# Nanobody substitutions against a bacterial mannose-6-phosphate isomerase domain protein

The target was a bacterial mannose-6-phosphate isomerase type II C-terminal domain-containing protein.

Target sequence: MKFGISDSTAKSIKKPWGSEEWLELNDHYCYKIININSGYRTSLQYHQRKVETLLIKRGEAKVLIGDEWFDMSEGDYFTIHPETQHRILAKTDLELLEVSTPEVDDVIRVEDDSNRPSGKIDSEHR

Starting nanobody, numbered sequentially along the chain: QLQLVESGGGLVQPGGSLRLSCAASGFTIKRYLMAWVRQPHGKGLEYIAQIHGSEDNTYYSDSVKGRFTISRDNAKNTLYLQMNSLKPEDTAMYYCAKSYWEGDRLSWYKGQGTQVTVSS

Co-folded model of the target and the binder:
């Protein structure tokens, strides 16, 4: 038996850095599977109201939380509270499980890699 | 102890082919971003090919695109570079490289290199 979001199949978004699959979004929470290819990093970002917990399902990461770096691997988890800067670096191919409060658009990006040329080796991960 | 040992370089005539190998030890290459980097004598480093984790997501510089192919054999823990249609400007020391994060910046651990010389 397979379960999905209440009124539709899971939402899937593919990108050069990896992918997101939205398993659930409702008035209480959002639940996602996030894959990040090795050598990519998320934007440096924070939230004004959203609270999220991420669990490393597979792989190894370096994670910035506030101003402190953490090495994390399979089974590790962490919670990002409002106003806390964070960034995830994929040391290997990385699979994350993320549950959050439902404010899915509550993301303020301090530093974003979205403008770098896709596939270019010399500067693609800065 | 992490080691990268390149081999397969040599002297080849223009238009020829070579296959470089990089034996890795102290880590498993399977899921890491790996690259080939070259340095012509007296010049800077050029990152020419890369391959991501267990999925074949690759990138090539314009200087080698269509002529070179990066690949790996996870069972042998070995990275490869197939070089076809070689030109004199491909003459360089070739390094196998493993990515790592230095702060939030991507950096590279390189092996000792193997010389490729393309000359008539």
């Amino acid at each position: 038996m397979k379960f999905g979001i209440s009124d539709s199949t899971a939402k899937s978004i593919k990108k050069p850095w990896g992918s997101e699959e939205w398993l659930e979004l409702n008035d209480h929470y959002c639940y996602k599977i996030i894959n990040i290819n090795s050598g990519y990093r998320t934007s440096l970002q924070y939230h004004q109201r959203k609270v999220e917990t991420l669990l490393i399902k597979r792989g190894e990461a370096k994670v910035l939380i506030g101003d402190e770096w953490f090495d994390m691997s399979e089974g590790d988890y962490f919670t990002i509270h409002p106003e806390t800067q964070h960034r995830i670096l994929a040391k290997t191919d990385l699979e994350l499980l993320e549950v959050s409060t439902p404010e899915v658009d509550d993301v303020i990006r301090v530093e974003d890699d979205s403008n770098r040329p896709s596939g270019k080796i010399d500067s693609e991960h800065r | 102890q992490l080691q990268l040992v390149e081999s397969g370089g040599g002297l080849v005539q223009p238009g020829g082919s070579l296959r470089l190998s990089c034996a890795a030890s102290g880590f498993t290459i399977k899921r890491y971003l790996m690259a080939w980097v070259r340095q012509p004598h007296g010049k800077g480093l050029e990152y020419i090919a890369q391959i991501h984790g267990s999925e074949d997501n690759t990138y090539y510089s314009d200087s080698v695109k269509g002529r070179f192919t990066i690949s790996r054999d996870n069972a042998k823990n070995t990275l490869y570079l197939q070089m076809n249609s070689l030109k004199p400007e491909d003459t360089a020391m070739y390094y196998c490289a493993k990515s790592y994060w230095e702060g939030d910046r991507l950096s590279w651990y390189k092996g000792q290199g193997t010389q490729v010389t393309v000359s008539s």

All structures and binding changes described here were predicted by computation rather than observed in experiments.

1. The first substitution was Arg31Ser. The binder's Arg31 lay against target Arg58 and Thr92, and its backbone hydrogen-bonded to Ser38 and Asp93. The change was computed to be favorable, and this variant became the parent sequence. Serine lost the Ser38 bond but kept the Thr92 and Asp93 contacts. Removing a bulky, positive side chain beside the equally positive Arg58 probably outweighed that loss.

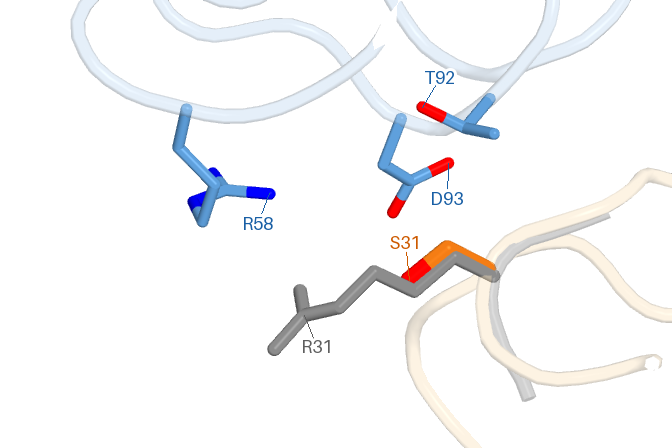
Arg31Ser, with the old side chain in gray, the new one in orange, and target Arg58, Thr92 and Asp93 in blue. In every panel, a dashed line is a polar contact in that particular model; the text counts only contacts that most of the models share.

2. Trp101Tyr altered a residue that spanned target Gly39 to Arg41 and Leu89 to Lys91, hydrogen-bonding to the Ala90 backbone. It was predicted to destabilize the complex and was dropped. Tyrosine added hydrogen bonds to the Gly39 and Tyr40 backbones but stopped packing against Tyr40 and Arg41, suggesting that the broader indole ring was worth more than extra polar contacts.

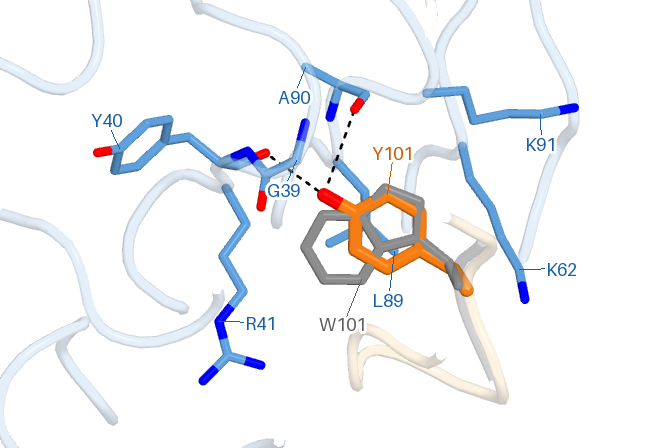
Trp101Tyr among target Gly39 to Arg41 and Leu89 to Lys91.

3. Tyr59Leu replaced a ring resting on the target loop from Gly119 to Ile121. The result was computed to be unfavorable, so tyrosine stayed. Leucine made no lasting target contact, probably for lack of reach, and binder His52 lost a hydrogen bond to target Ser38.

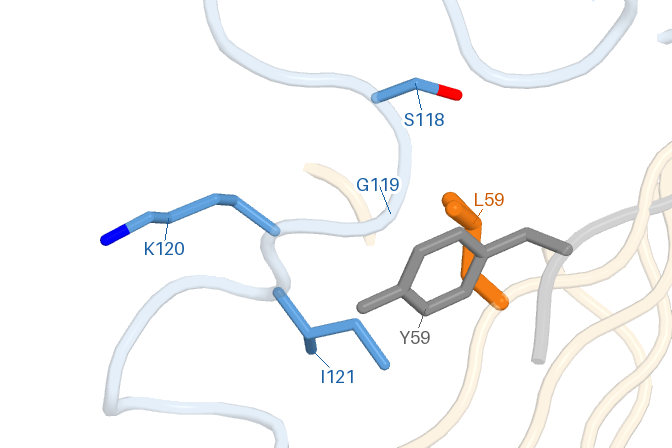
Tyr59Leu beside target Ser118 to Ile121.

4. Ser107Lys put a positive charge at a position with no persistent target contact. Predicted binding was essentially unchanged, and serine was retained. Lysine only grazed target Glu124, apparently too little for the opposite charges to matter.

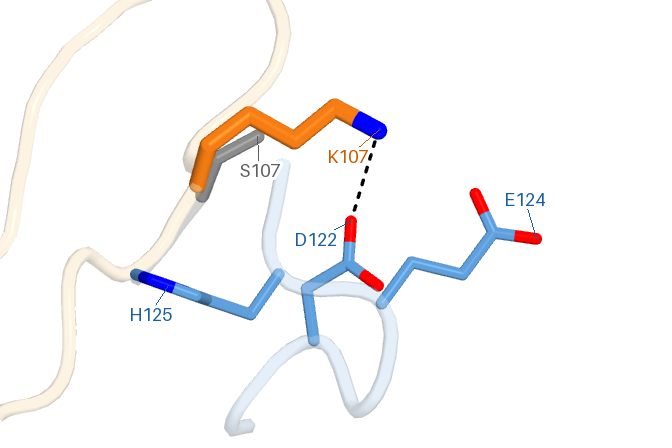
Ser107Lys with target Asp122, Glu124 and His125.

5. Glu102Leu exchanged an acidic side chain that did not consistently touch the target for a hydrophobic one. This was computed to be neutral and was not carried forward. Leucine found no partner either, which likely explained the indifference.

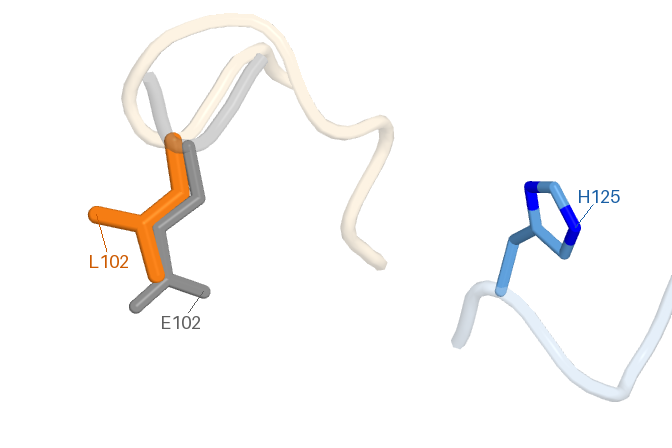
Glu102Leu with target His125.

6. Tyr32Phe removed the hydroxyl from a ring lying against target Lys91 and Thr92. The predicted stability of the complex stayed about level, and the parent sequence kept tyrosine. Phenylalanine preserved both contacts, while binder Trp108 gained one with target Ile121. The ring seemed to matter more than its hydroxyl.

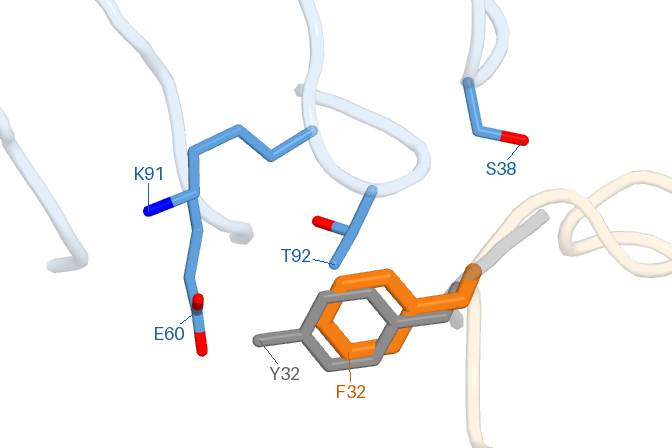
Tyr32Phe with target Ser38, Glu60, Lys91 and Thr92.

7. Arg105Thr shortened and neutralized a side chain that had no regular partner on the target. The computed effect was negligible, so arginine remained. Threonine also stayed out of contact, suggesting that this side chain contributed little.

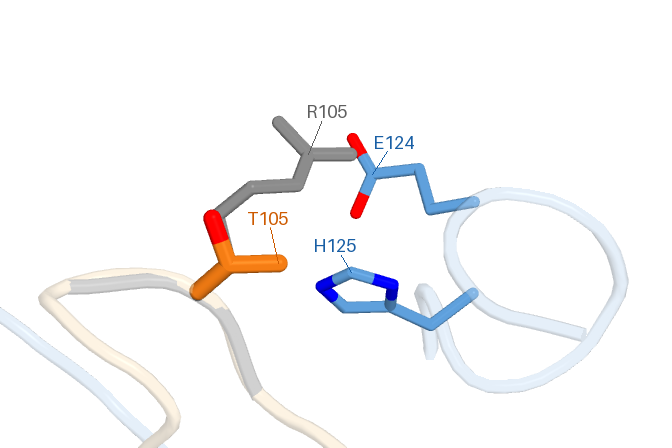
Arg105Thr with target Glu124 and His125.

8. Leu33Arg changed a residue that both touched target Ser38 and hydrogen-bonded to it through the backbone. It was predicted to destabilize the complex severely and was discarded. Arginine reached target Gly39 and Tyr40, but the binder shifted, bringing its Leu45 and Tyr47 into new contacts with the target's Ser118 to Ile121 stretch. Binder His52 and Gly53 lost their bonds to target Ser38 and Asp93, respectively. The long, charged side chain probably did not fit the original arrangement.

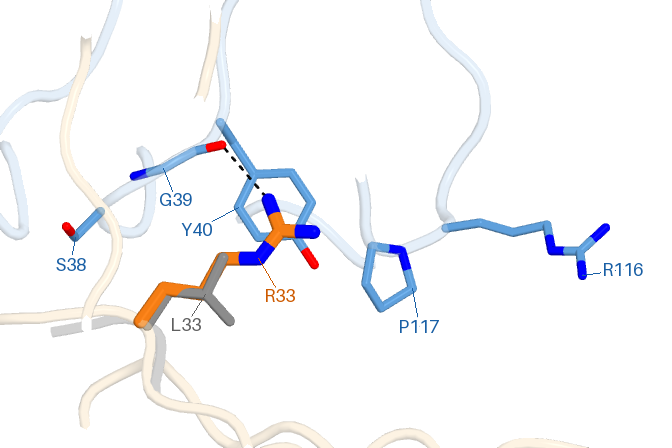
Leu33Arg near target Ser38, Gly39 and Tyr40, with the old binder laid onto the new pose.

9. Gly53Ala added a methyl group where the binder's backbone hydrogen-bonded to target Asp93. The variant was computed to be strongly unfavorable, and glycine stayed. Alanine touched Asp93, but its backbone bonded to target Ser38 instead, and binder His52 lost a bond to that serine. Even a methyl may have crowded this network or restricted the loop's shape.

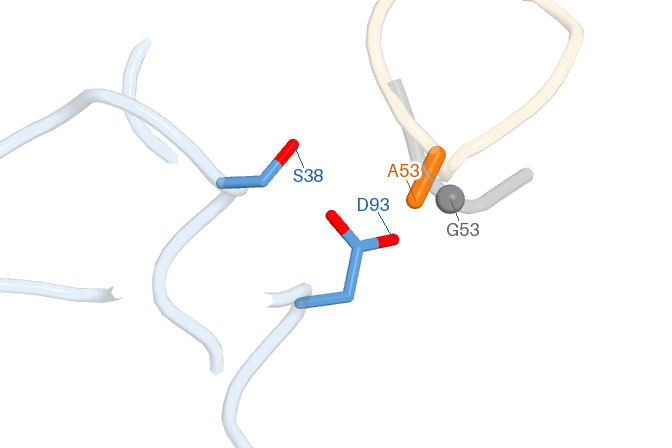
Gly53Ala with target Ser38 and Asp93.

10. Ser31Thr added a branch to the serine that touched target Thr92 and paired backbone to backbone with Asp93. Predicted to destabilize the complex, it was set aside. Threonine made the same contacts, so these did not explain the decline.

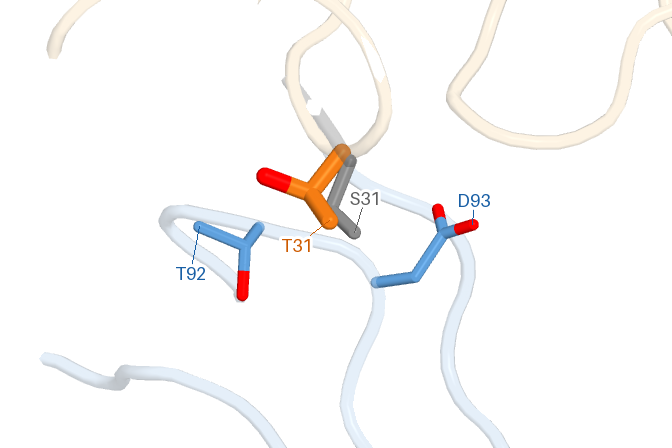
Ser31Thr beside target Thr92 and Asp93.

11. Leu106Arg introduced a charge where leucine rested on target Gly39. This was computed to be highly unfavorable and was not adopted. Arginine hydrogen-bonded to the Gly39 backbone, and the binder moved, with its Leu45, Tyr47 and Gln50 meeting target Ile121, Ser118 and Pro117, respectively. Those gains apparently could not replace leucine's compact, nonpolar fit.

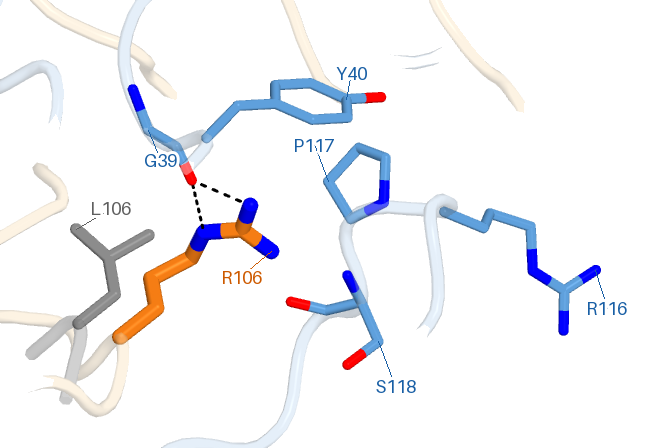
Leu106Arg with target Gly39, Tyr40 and Arg116 to Ser118.

12. Leu106Phe placed an aromatic ring at the same contact with target Gly39. It was predicted to destabilize the complex greatly, leaving leucine in place. Phenylalanine touched both Gly39 and target His125, but binder Trp101 lost its packing against target Ala90. Taken with the arginine variant, this suggested that larger side chains disturbed the interface whether charged or hydrophobic.

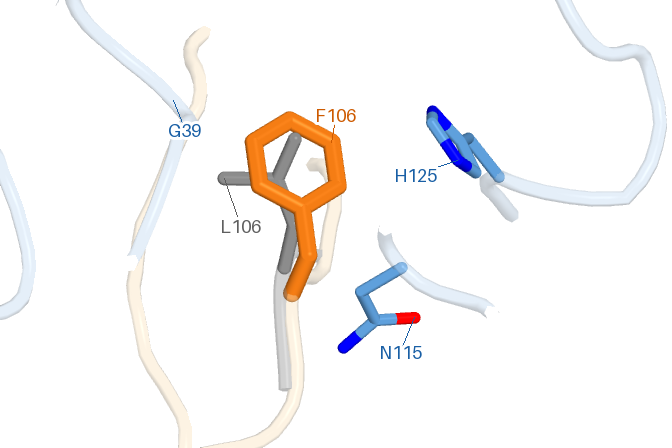
Leu106Phe with target Gly39, Asn115 and His125.

13. Ser31Gly removed the side chain that touched target Thr92, at a position whose backbone paired with target Asp93. The substitution was predicted to stabilize the complex and entered the parent sequence. Glycine gave up Thr92, kept the Asp93 bond and regained the backbone bond to target Ser38 seen with arginine. Its flexibility and small size probably allowed both bonds without crowding or charge repulsion.

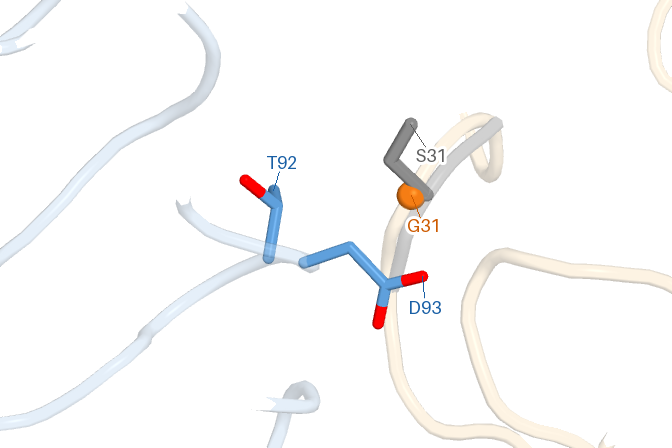
Ser31Gly beside target Thr92 and Asp93.

14. Gly31Tyr installed a large ring on the backbone that bonded to target Ser38 and Asp93. The change was computed to be very unfavorable, so glycine was kept. Tyrosine contacted target Thr92 and retained the Asp93 bond, but both it and binder His52 lost a bond to Ser38. Its bulk likely disturbed their alignment with that serine.

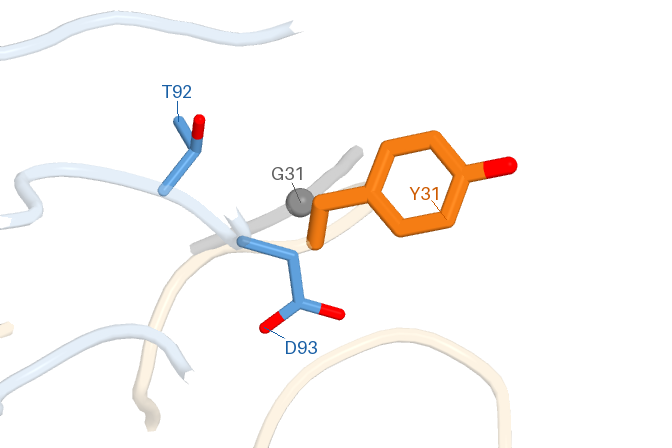
Gly31Tyr with target Thr92 and Asp93.

15. Tyr32Trp enlarged a ring that lay against target Lys91 and Thr92 and, in the current parent sequence, hydrogen-bonded to Glu60. Predicted binding hardly moved, and tyrosine remained. Tryptophan kept the packing without the hydrogen bond, while a shift brought binder Leu33 and Leu106 against target Pro117. As with phenylalanine, an aromatic surface appeared sufficient.

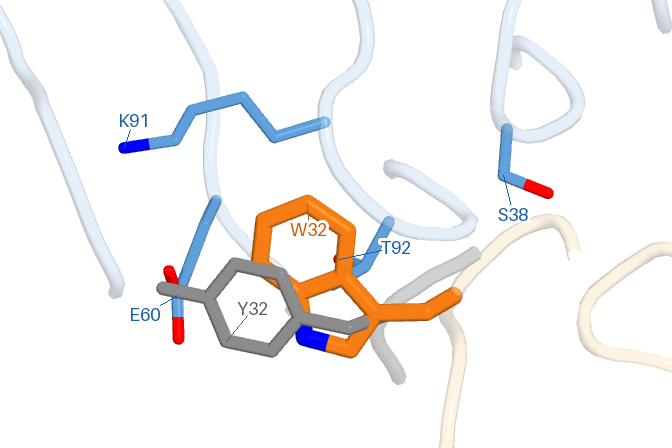
Tyr32Trp with target Ser38, Glu60, Lys91 and Thr92.

16. His52Met replaced a histidine that nestled against target Asn37 and Tyr40 and hydrogen-bonded to both the backbone and side chain of Ser38. The variant was computed to be unfavorable and was dropped. Methionine preserved the packing but neither bond, the binder shifted, and its Gly31 also lost hold of Ser38. Histidine's polar ring probably helped position the binder.

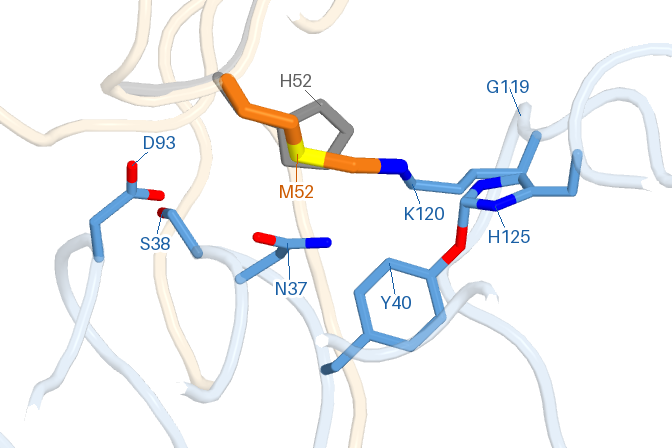
His52Met with target Asn37, Ser38, Tyr40 and Asp93.

17. Gly31Trp put the largest side chain where glycine's backbone linked target Ser38 and Asp93. It was predicted to destabilize the complex sharply, and the parent sequence stood. Like tyrosine, tryptophan touched target Thr92 and held Asp93, while it and binder His52 each lost a Ser38 bond. The binder also moved, again suggesting that bulk here interfered with the fit.

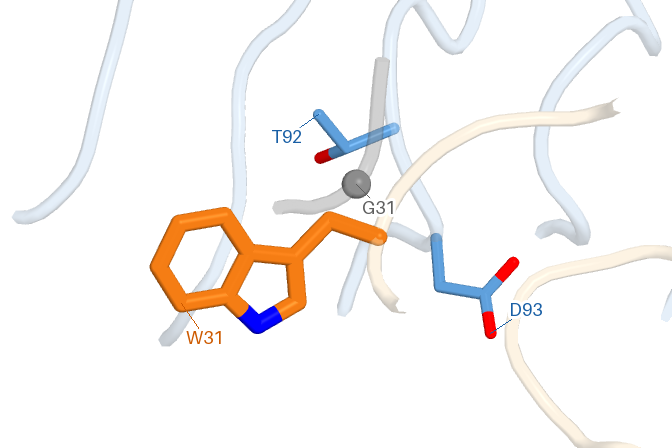
Gly31Trp beside target Thr92 and Asp93.

18. Gly53Tyr added an aromatic side chain at the backbone contact with target Asp93. This was computed to be strongly unfavorable and was rejected. No reliable binding arrangement emerged, so new contacts could not be assigned. Alongside the alanine result, it suggested that this position had little room for a side chain or needed glycine's backbone freedom.

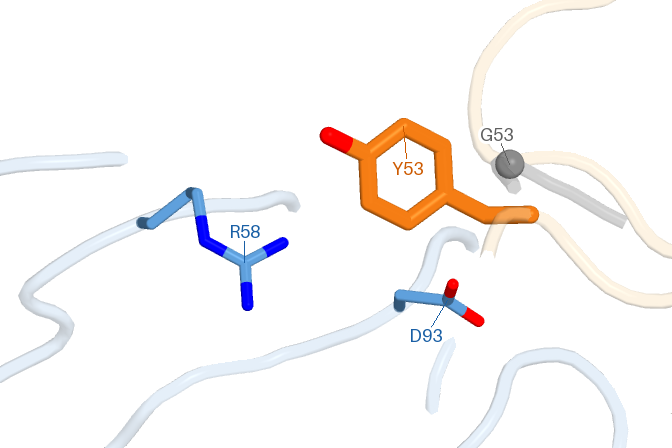
Gly53Tyr with target Arg58 and Asp93.

The best design was variant 13, which differed from the start only by Arg31Gly, reached by way of serine. It was computed to be far more favorable than the starting nanobody, and its interface was predicted with confidence.

Final sequence: QLQLVESGGGLVQPGGSLRLSCAASGFTIKGYLMAWVRQPHGKGLEYIAQIHGSEDNTYYSDSVKGRFTISRDNAKNTLYLQMNSLKPEDTAMYYCAKSYWEGDRLSWYKGQGTQVTVSS

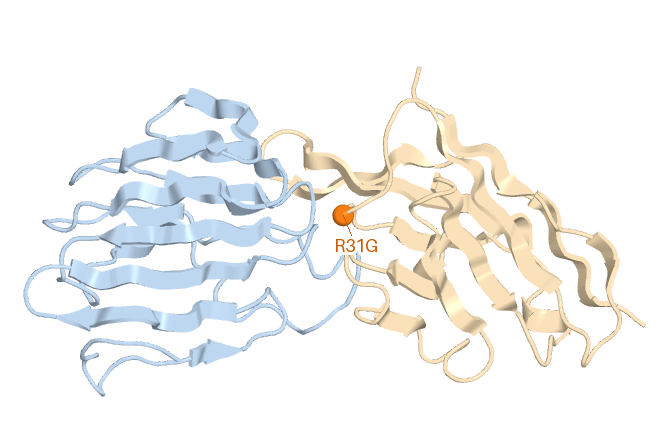
The whole final complex, with the target in pale blue, the binder in pale orange and the Arg31Gly site marked by orange spheres.

The predictions favored a binder that fitted closely around target Ser38 and Asp93. The backbones of binder Gly31, Leu33, Gly53 and Ser54 supplied hydrogen bonds there, together with the polar ring of His52. Glycine was the best residue tried at both 31 and 53, and many unfavorable variants shared the loss of a bond between His52 and target Ser38.

Around that center, the predictions favored the broad ring of binder Trp101 across target Gly39 to Arg41 and Leu89 to Lys91, binder Tyr59 on the target's Gly119 loop, and leucine at binder positions 33 and 106. Position 32 accepted all three aromatic residues tried. Binder Asp104 formed salt bridges with target Arg41 and Arg87, suggesting a place for negative charge, although no variant tested it.

The changes to avoid, according to the predictions, were bulk at binder positions 31 and 53, positive charge near target Arg58, arginine at binder 33 or 106, phenylalanine at 106, and smaller side chains at 59 or 101. Substitutions at 102, 105 and 107 offered no computed benefit, and new contacts generally failed to make up for disturbing the existing fit.